# A nanobody against beta-hydroxyacyl-ACP dehydratase

The target is beta-hydroxyacyl-ACP dehydratase from Bacillaceae.

Target sequence: MNYMDLLPHQLPFRLVEKVDTYQPSKLLRTKLNTQKLYWLDNKEEVPYSIMLEGVAQTAVIFIQLETKPLQKNEFPVLGSVKSDYIQKAPLYGGMLSFEVKPLRIHDKQAILEGKVTSNNKIIMGCILTVGVQK

Starting nanobody, numbered sequentially along the chain: QVQLQESGGGLVQPGGSLRLSCTASESLDNFFFIGWYRQISGKERELVARIVVGIDTTDYSDSVKGRFTITRDNTKNTVYLQMNSLKRGDTAVYYCNALYSGASAIGNIWGQGTQVTVSS

This is the structural model for those sequences.
């Protein structure tokens, strides 16, 4: 099975584009130009699942920076998520920022605060658990 | 698909210098981070030096700060580790590592490793 065909046109492989800010032990912020999401066809706003995936990918990058890179036989898993969806993010708004801050990191497991912003407005906040499974 | 090739290891006396190279098979801008880990015999791999791509900040382990410098040449898709004032404790296999941004966030790539031996 080709995993690139599981989501609309490579979404899970290319959502988070660039690291914007990294402060060791404090935060990681990444960004995504929403023009990359225009394949969502006829949507006026960024779906919740896209925002959650962006935070999750940022969390996985953060854990690897803070601990160790994943080995070939290791896979990230999203444990639990508690989110507060505050307002809509327009699809044509230009940039999304995904930020994570550590609440607890032990080995390759973490509890993190996540945040999504668009045009300096808070769109979503969350608490998420990330781990590694072999 | 994406490959990292290390070179530049060897035997050197304490106080000497070496420069390691890591060449990627595609643009360095396609990574979230790229850098060097090392494995001292009998120990786990540990961070040596790393570039966070996009913001171009560098991370060094405390054991190499002031002695090692990581740099990059985007035109050659290559990252360099300049190692000065080498000590016997720097003897290790040095691995290039990168997180590839063109795949999922789990797209870690490791080179084959290059041996650095510091011995009199």
């Amino acid at each position: 099975m080709n995993y690139m065909d599981l989501l609309p046109h490579q979404l899970p492989f290319r959502l988070v584009e660039k690291v914007d800010t990294y402060q060791p032990s404090k935060l990681l912020r990444t960004k995504l130009n929403t023009q990359k999401l225009y394949w969502l066809d006829n949507k006026e706003e960024v779906p919740y699942s896209i925002m959650l995936e962006g935070v999750a990918q940022t969390a996985v990058i953060f854990i690897q920076l803070e601990t160790k890179p994943l080995q070939k036989n290791e896979f990230p898993v999203l444990g639990s998520v508690k989110s507060d969806y505050i307002q809509k993010a327009p699809l044509y708004g230009g940039m999304l920022s995904f930020e994570v801050k550590p609440l607890r990191i032990h080995d390759k497991q973490a509890i993190l605060e996540g945040k999504v912003t668009s045009n300096n407005k808070i769109i979503m906040g969350c608490i998420l658990t990330v781990g590694v499974q072999k | 698909q994406v490959q990292l090739q290390e070179s530049g290891g060897g035997l050197v006396q304490p106080g000497g210098s070496l420069r390691l190279s890591c060449t990627a098979s595609e643009s360095l801008d396609n990574f979230f981070f790229i850098g060097w880990y090392r494995q001292i015999s009998g120990k786990e791999r540990e961070l040596v030096a790393r570039i966070v791509v996009g913001i171009d900040t560098t991370d060094y382990s405390d054991s190499v700060k002031g002695r090692f410098t990581i740099t990059r040449d985007n035109t050659k898709n290559t990252v360099y580790l300049q190692m000065n004032s080498l000590k016997r404790g720097d003897t290790a296999v040095y691995y290039c590592n990168a997180l590839y941004s063109g795949a999922s966030a789990i797209g870690n790539i490791w080179g084959q490793g290059t041996q650095v031996t510091v011995s009199s």

All structures here are computed, and so is every verdict on whether an edit strengthens, weakens or maintains binding; none is measured.

## CDR2 and the neighbouring loops

Trial 1. What happens when the starting nanobody receives Gly54Asp in CDR2 and Asn108Ser in CDR3?

Prediction: Affinity is higher, and this variant becomes the template, the design on which further edits are made. The starting nanobody has no reliably modelled binding position. Now Asp54 lies against the target's Lys18 and Val19 and hydrogen bonds to the Val19 backbone, while Ser108 hydrogen bonds to the backbone of target Leu70. These short polar side chains may anchor two separate loops, but neither edit can be credited alone.

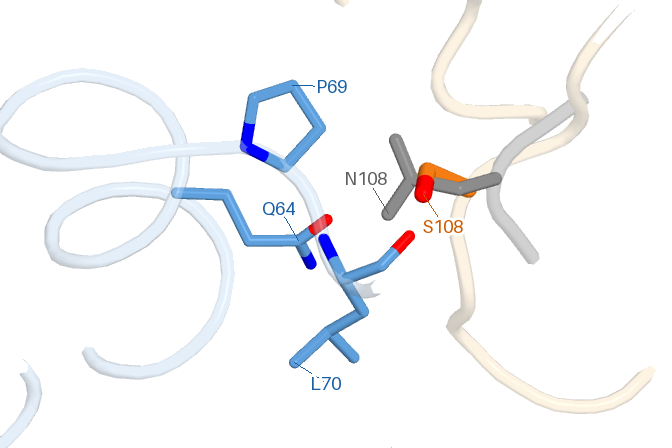
Asn108Ser near target Gln64, Pro69 and Leu70, with the old side chain in gray, the new one in orange and target residues in blue. In every panel, a dashed line is a polar contact in that particular model; the text counts only contacts that most of the models share.

Trial 2. How does Thr57His, in CDR2, compare with the template?

Prediction: It is superior by the score and is carried forward. Thr57 makes no lasting contact, whereas His57 rests against the target's Tyr22 and Pro24. The binder's Ile55 also gains contact with target Val19. Histidine's flat ring probably reaches a surface that the shorter threonine cannot.

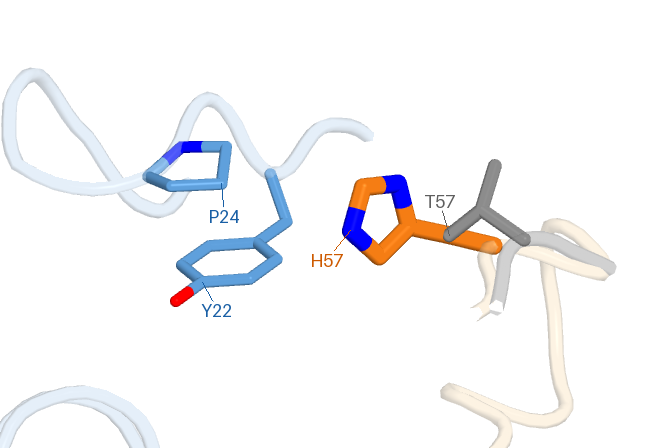
Thr57His beside target Tyr22 and Pro24.

Trial 3. What follows from combining Phe33Val in CDR1 with Ile55Pro in CDR2?

Prediction: Affinity is far lower, so the template stays. Phe33 touches the target's Gln64 and Leu65, and Ile55 touches its Val19 and Tyr22, but the variant cannot be placed on the target with confidence. Proline restricts the backbone and could distort CDR2, although the effects of the two edits cannot be separated.

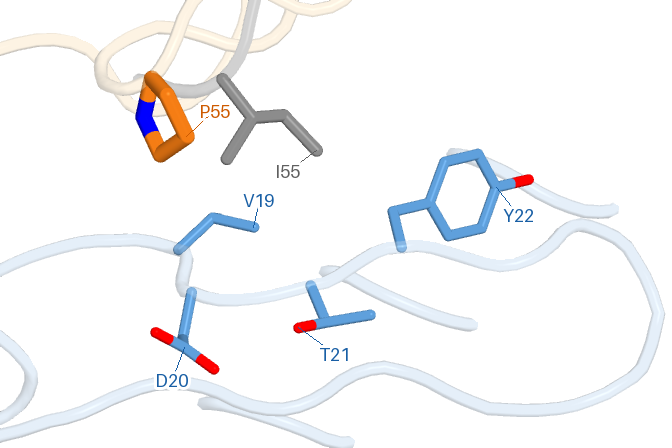
Ile55Pro with target Val19, Asp20, Thr21 and Tyr22.

Trial 4. What does Phe33Ser do on its own?

Prediction: The variant is far superior by the score and becomes the template. Where phenylalanine presses against the target's Gln64 and Leu65, serine only grazes Leu65. The binder's Leu99 trades contact with target Ile61 for Leu65 and Pro69, and the backbone of binder Asn30 gains a hydrogen bond to target Arg14. Binder Asp54 loses a salt bridge with target Lys18. Removing the bulky ring plausibly lets the surrounding loops settle better, so a residue that makes contacts may still be in the way.

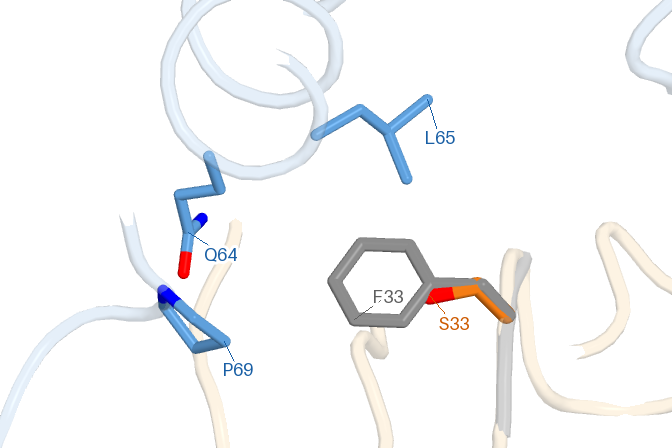
Phe33Ser near target Gln64, Leu65 and Pro69.

Trial 5. How does the design respond to Arg50Tyr in CDR2?

Prediction: Affinity falls sharply, and the edit is dropped. Arg50 lies against the target's Leu65 and hydrogen bonds to its backbone; with tyrosine, no dependable binding position emerges. Arginine's long, flexible side chain can deliver a hydrogen bond donor to a backbone carbonyl, and a rigid ring probably cannot match that geometry.

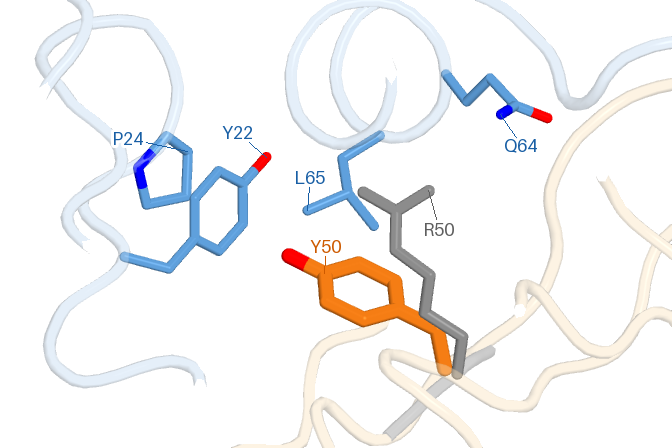
Arg50Tyr, with the variant overlaid on the earlier design's pose, near target Tyr22, Pro24, Gln64 and Leu65.

## CDR3 and the target's helix

Trial 6. What is the effect of Ile106Phe together with Ser108Asn, both in CDR3?

Prediction: This pair is far inferior by the score and is not kept. Ile106 sits against the target's helical residues Gln57, Val60 and Ile61. Phenylalanine retains only Val60 of these and reaches to Pro76. Asn108 preserves the hydrogen bond to the target's Leu70 backbone, adds one to Gln64 and touches Pro69.

Elsewhere, the binder's Asp54 salt bridge returns and its Ser101 hydrogen bonds to target Arg14, but the Asn30 and Leu99 contacts gained in trial 4 disappear. The new polar contacts apparently do not make up for the altered fit, though neither edit can be singled out.

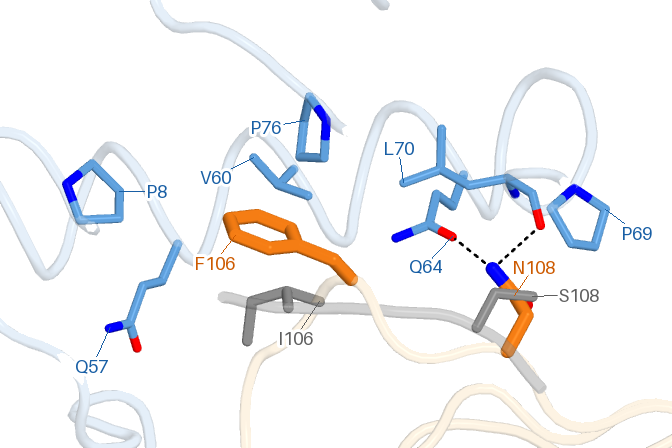
Ile106Phe and Ser108Asn among target Gln57, Val60, Gln64, Pro69, Leu70 and Pro76.

Trial 7. How does Ile106Tyr fare as a single edit?

Prediction: Affinity is lower, and isoleucine stays. Tyr106 keeps contact with the target's Gln57 and Val60, exchanges Ile61 for Pro76, and forms a hydrogen bond from its own backbone to Gln64. Binder Ser101 again bonds to target Arg14. Both aromatic replacements lose Ile61, which suggests that a compact, branched side chain fits this helix better than a ring.

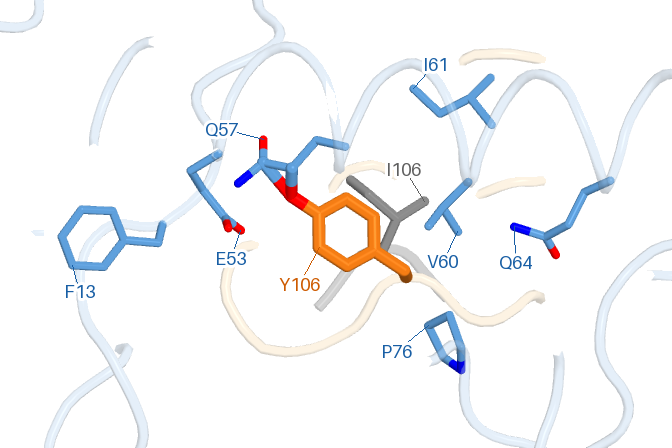
Ile106Tyr with target Gln57, Val60, Ile61, Gln64 and Pro76.

Trial 8. What comes of placing a negative charge in CDR3 with Ala103Asp?

Prediction: Affinity is essentially unchanged, and the template remains as it is. Alanine and aspartate both merely brush the target's Phe13. The position probably faces mostly solvent, where a charge has little to gain or disturb.

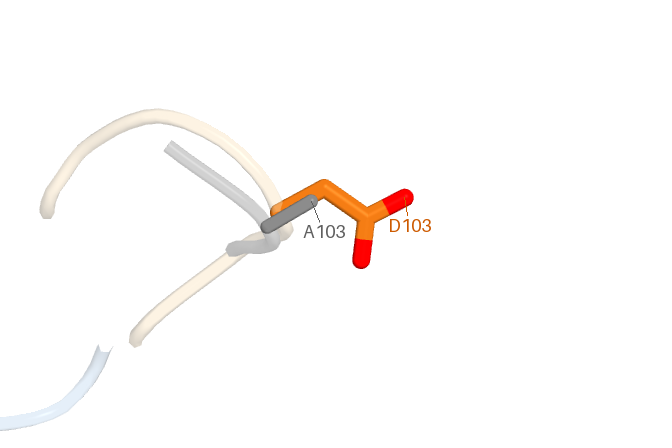
Ala103Asp, with no target residue near enough to be drawn.

Trial 9. What happens when Asn30Ser in CDR1 accompanies Ile106Tyr?

Prediction: The variant is inferior by the score and is set aside. Ser30 keeps the hydrogen bond to target Arg14, as expected for a bond made by the binder's backbone. Tyr106 makes the same contacts as in trial 7, plus a hydrogen bond to target Glu53. Binder Phe32 gains target Val19 and the Asp54 salt bridge returns, while binder Ile55 loses target Asp20. The outcome resembles that of tyrosine alone, so position 106 is the likelier cause.

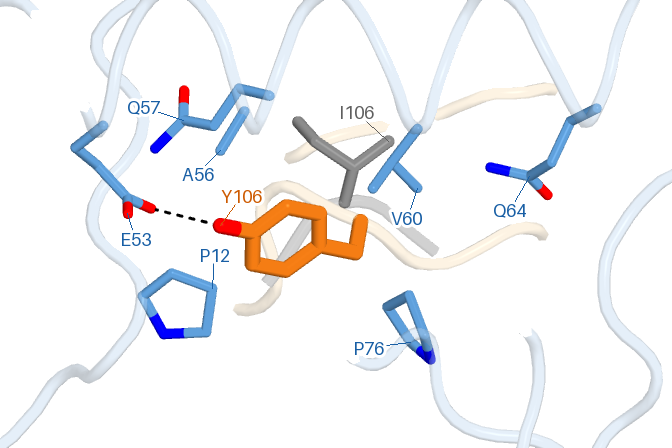
Ile106Tyr near target Glu53, Gln57, Val60, Gln64 and Pro76.

## The target's strand and the loop around Arg14

Trial 10. What does a larger hydrophobic side chain, Ile55Trp, do in CDR2?

Prediction: Affinity is much lower, so the edit is discarded. Ile55 spans the target's strand residues Val19, Asp20, Thr21 and Tyr22, while tryptophan touches only Asp20 and Thr21. The binder's His57 also loses target Pro24, and its framework Trp110 loses target Gln71. The large ring system seems unable to nestle between Val19 and Tyr22 and may shift the whole nanobody.

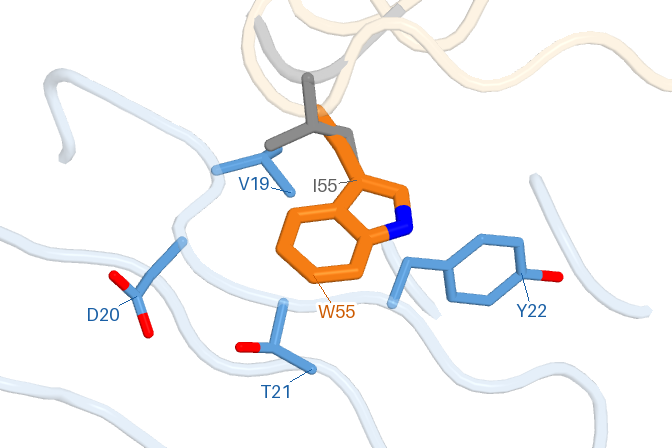
Ile55Trp against target Val19, Asp20, Thr21 and Tyr22.

Trial 11. Where does Gly102Ser, in CDR3, leave the design?

Prediction: It is about level with the template by the score and is not adopted. Glycine has no persistent contact, and serine only skims the target's Phe13. Like its neighbour at 103, this position appears to lie at the rim of the interface.

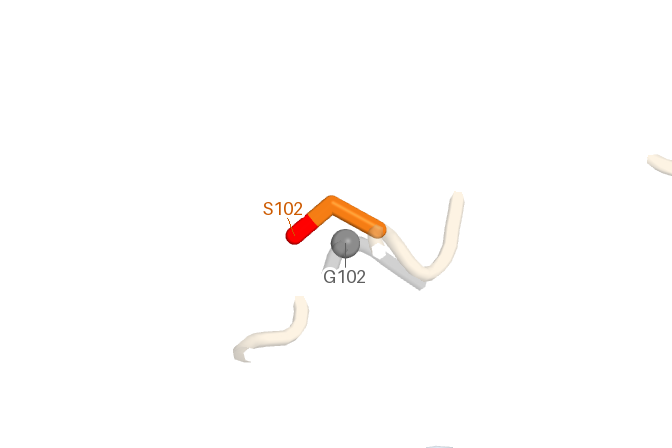
Gly102Ser, with no target residue within drawing distance.

Trial 12. How does Phe32Gln in CDR1 affect the design?

Prediction: Affinity drops steeply, and the template keeps phenylalanine. Phe32 lies against the target's Arg14, Val16 and Ile61. Glutamine holds on to Ile61 and picks up Val19 but gives up the other two, and binder Trp110 loses target Gln71. A narrow polar side chain is probably a poor substitute for a broad ring that covers both hydrophobic residues and part of an arginine.

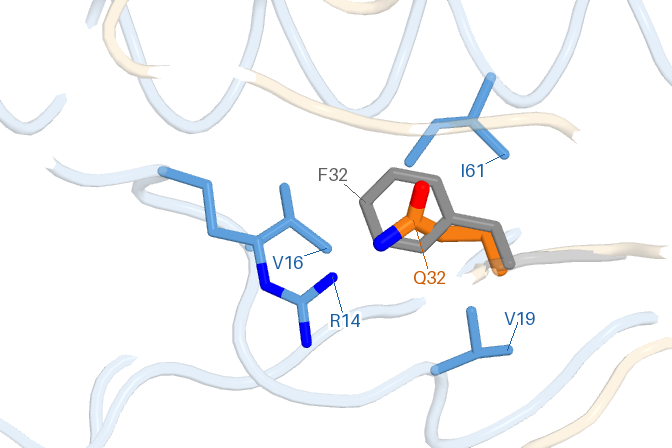
Phe32Gln among target Arg14, Val16, Val19 and Ile61.

Trial 13. What results from pairing Gly102Ser with Ile106Tyr?

Prediction: By the score this combination is far inferior, and it is not retained. Ser102, like glycine, makes no stable contact. Tyr106 again lacks target Ile61, touching Gln57, Val60 and Pro76 and hydrogen bonding to Glu53, this time without the backbone bond to Gln64. The binder's Phe32, Asp54 and Ile55 change contacts as in trial 9. The setback exceeds that of tyrosine alone even though Gly102Ser alone is neutral, and the contacts do not clearly explain why.

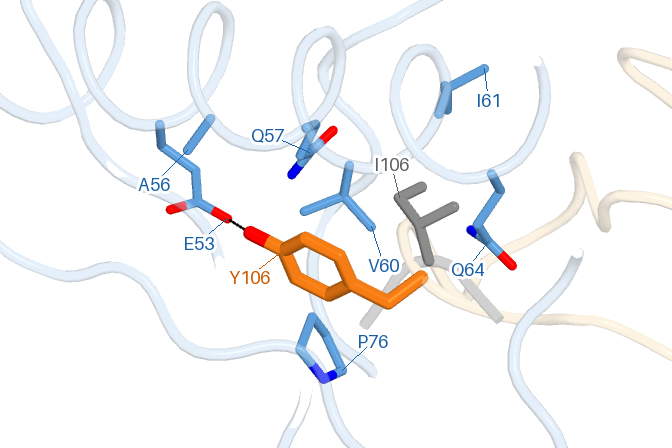
Ile106Tyr beside target Glu53, Gln57, Val60, Ile61, Gln64 and Pro76.

Trial 14. What does a positive charge in CDR3, Ser101Lys, bring?

Prediction: Affinity stays about the same, and so serine remains. Both residues touch the target's Arg14. Lys101 adds a hydrogen bond from its own backbone to Arg14 and another to the backbone of target Glu17, and the backbone of binder Ile106 bonds to target Gln64. Meanwhile, the binder's Asn30, Leu99 and Trp110 lose their contacts with target Arg14, Pro69 and Gln71, respectively. The gains and losses seem to cancel.

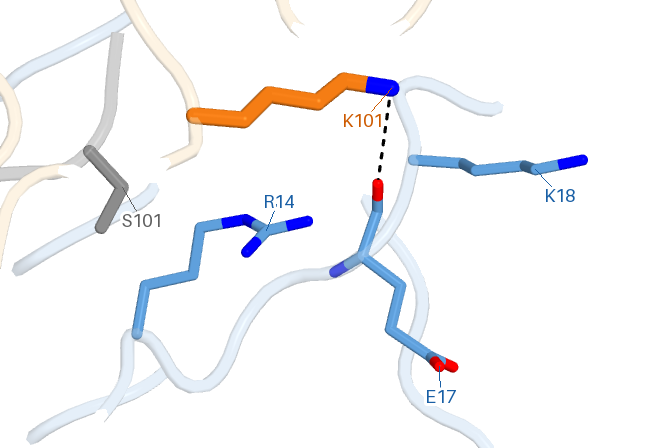
Ser101Lys with target Arg14, Glu17 and Lys18.

Trial 15. How does Phe32Ile perform together with Gly102Ser?

Prediction: Affinity is lower, and neither edit is carried forward. Of phenylalanine's target partners, Ile32 keeps only Ile61, while Ser102 lightly touches target Phe13 and Arg14. The Asp54 salt bridge returns, but binder Asn30 loses its bond to target Arg14 and Trp110 loses target Gln71. Since Gly102Ser alone changes little, position 32 is the likelier cause, though the edits could interact. Hydrophobic character without the ring's reach appears insufficient.

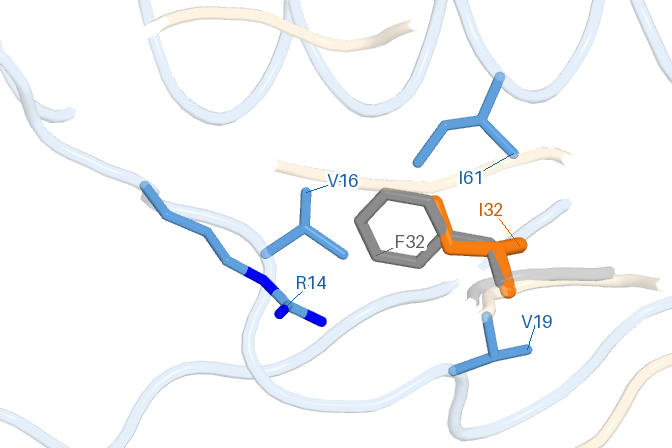
Phe32Ile near target Arg14, Val16, Val19 and Ile61.

## The whole interface

The best design is the template from trial 4, carrying Phe33Ser, Gly54Asp, Thr57His and Asn108Ser. It is far superior to the starting nanobody by the score, and its interface is modelled with confidence.

Final sequence: QVQLQESGGGLVQPGGSLRLSCTASESLDNFFSIGWYRQISGKERELVARIVVDIDHTDYSDSVKGRFTITRDNTKNTVYLQMNSLKRGDTAVYYCNALYSGASAIGSIWGQGTQVTVSS

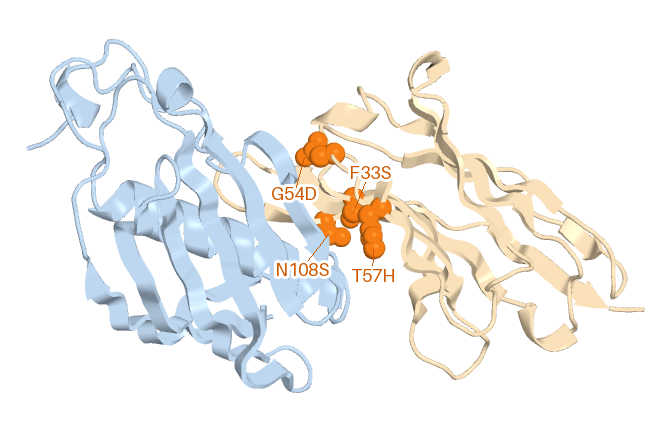
The whole final complex, with the target in pale blue, the binder in pale orange and side chains that differ from the start as orange spheres.

Along the target's strand, the predictions favor a branched hydrophobic residue at binder position 55, where isoleucine spans Val19 to Tyr22, and histidine at 57 against Tyr22 and Pro24. Asp54 and Ser108, introduced together, hydrogen bond to the target backbone at Val19 and Leu70.

Around the target's helix, they favor the binder's aromatic Phe32 over Arg14, Val16 and Ile61, compact Ile106 against Gln57, Val60 and Ile61, and long, polar Arg50 at Leu65. A small serine at binder position 33 appears to leave room for Leu99 to meet target Leu65 and Pro69. The binder's framework also takes part, though no trial edits it: Tyr37 and Trp110 touch target Pro69, and Glu44 forms a salt bridge with target Lys68.

Binder positions 101 to 103 tolerate the single edits tried, without benefit. The predictions disfavor aromatic rings at 33 and 106, tyrosine at 50, tryptophan at 55 and loss of the ring at 32. Several inferior variants gain hydrogen bonds or the salt bridge to target Lys18, so on this target the predictions appear to favor a close fit over additional polar contacts.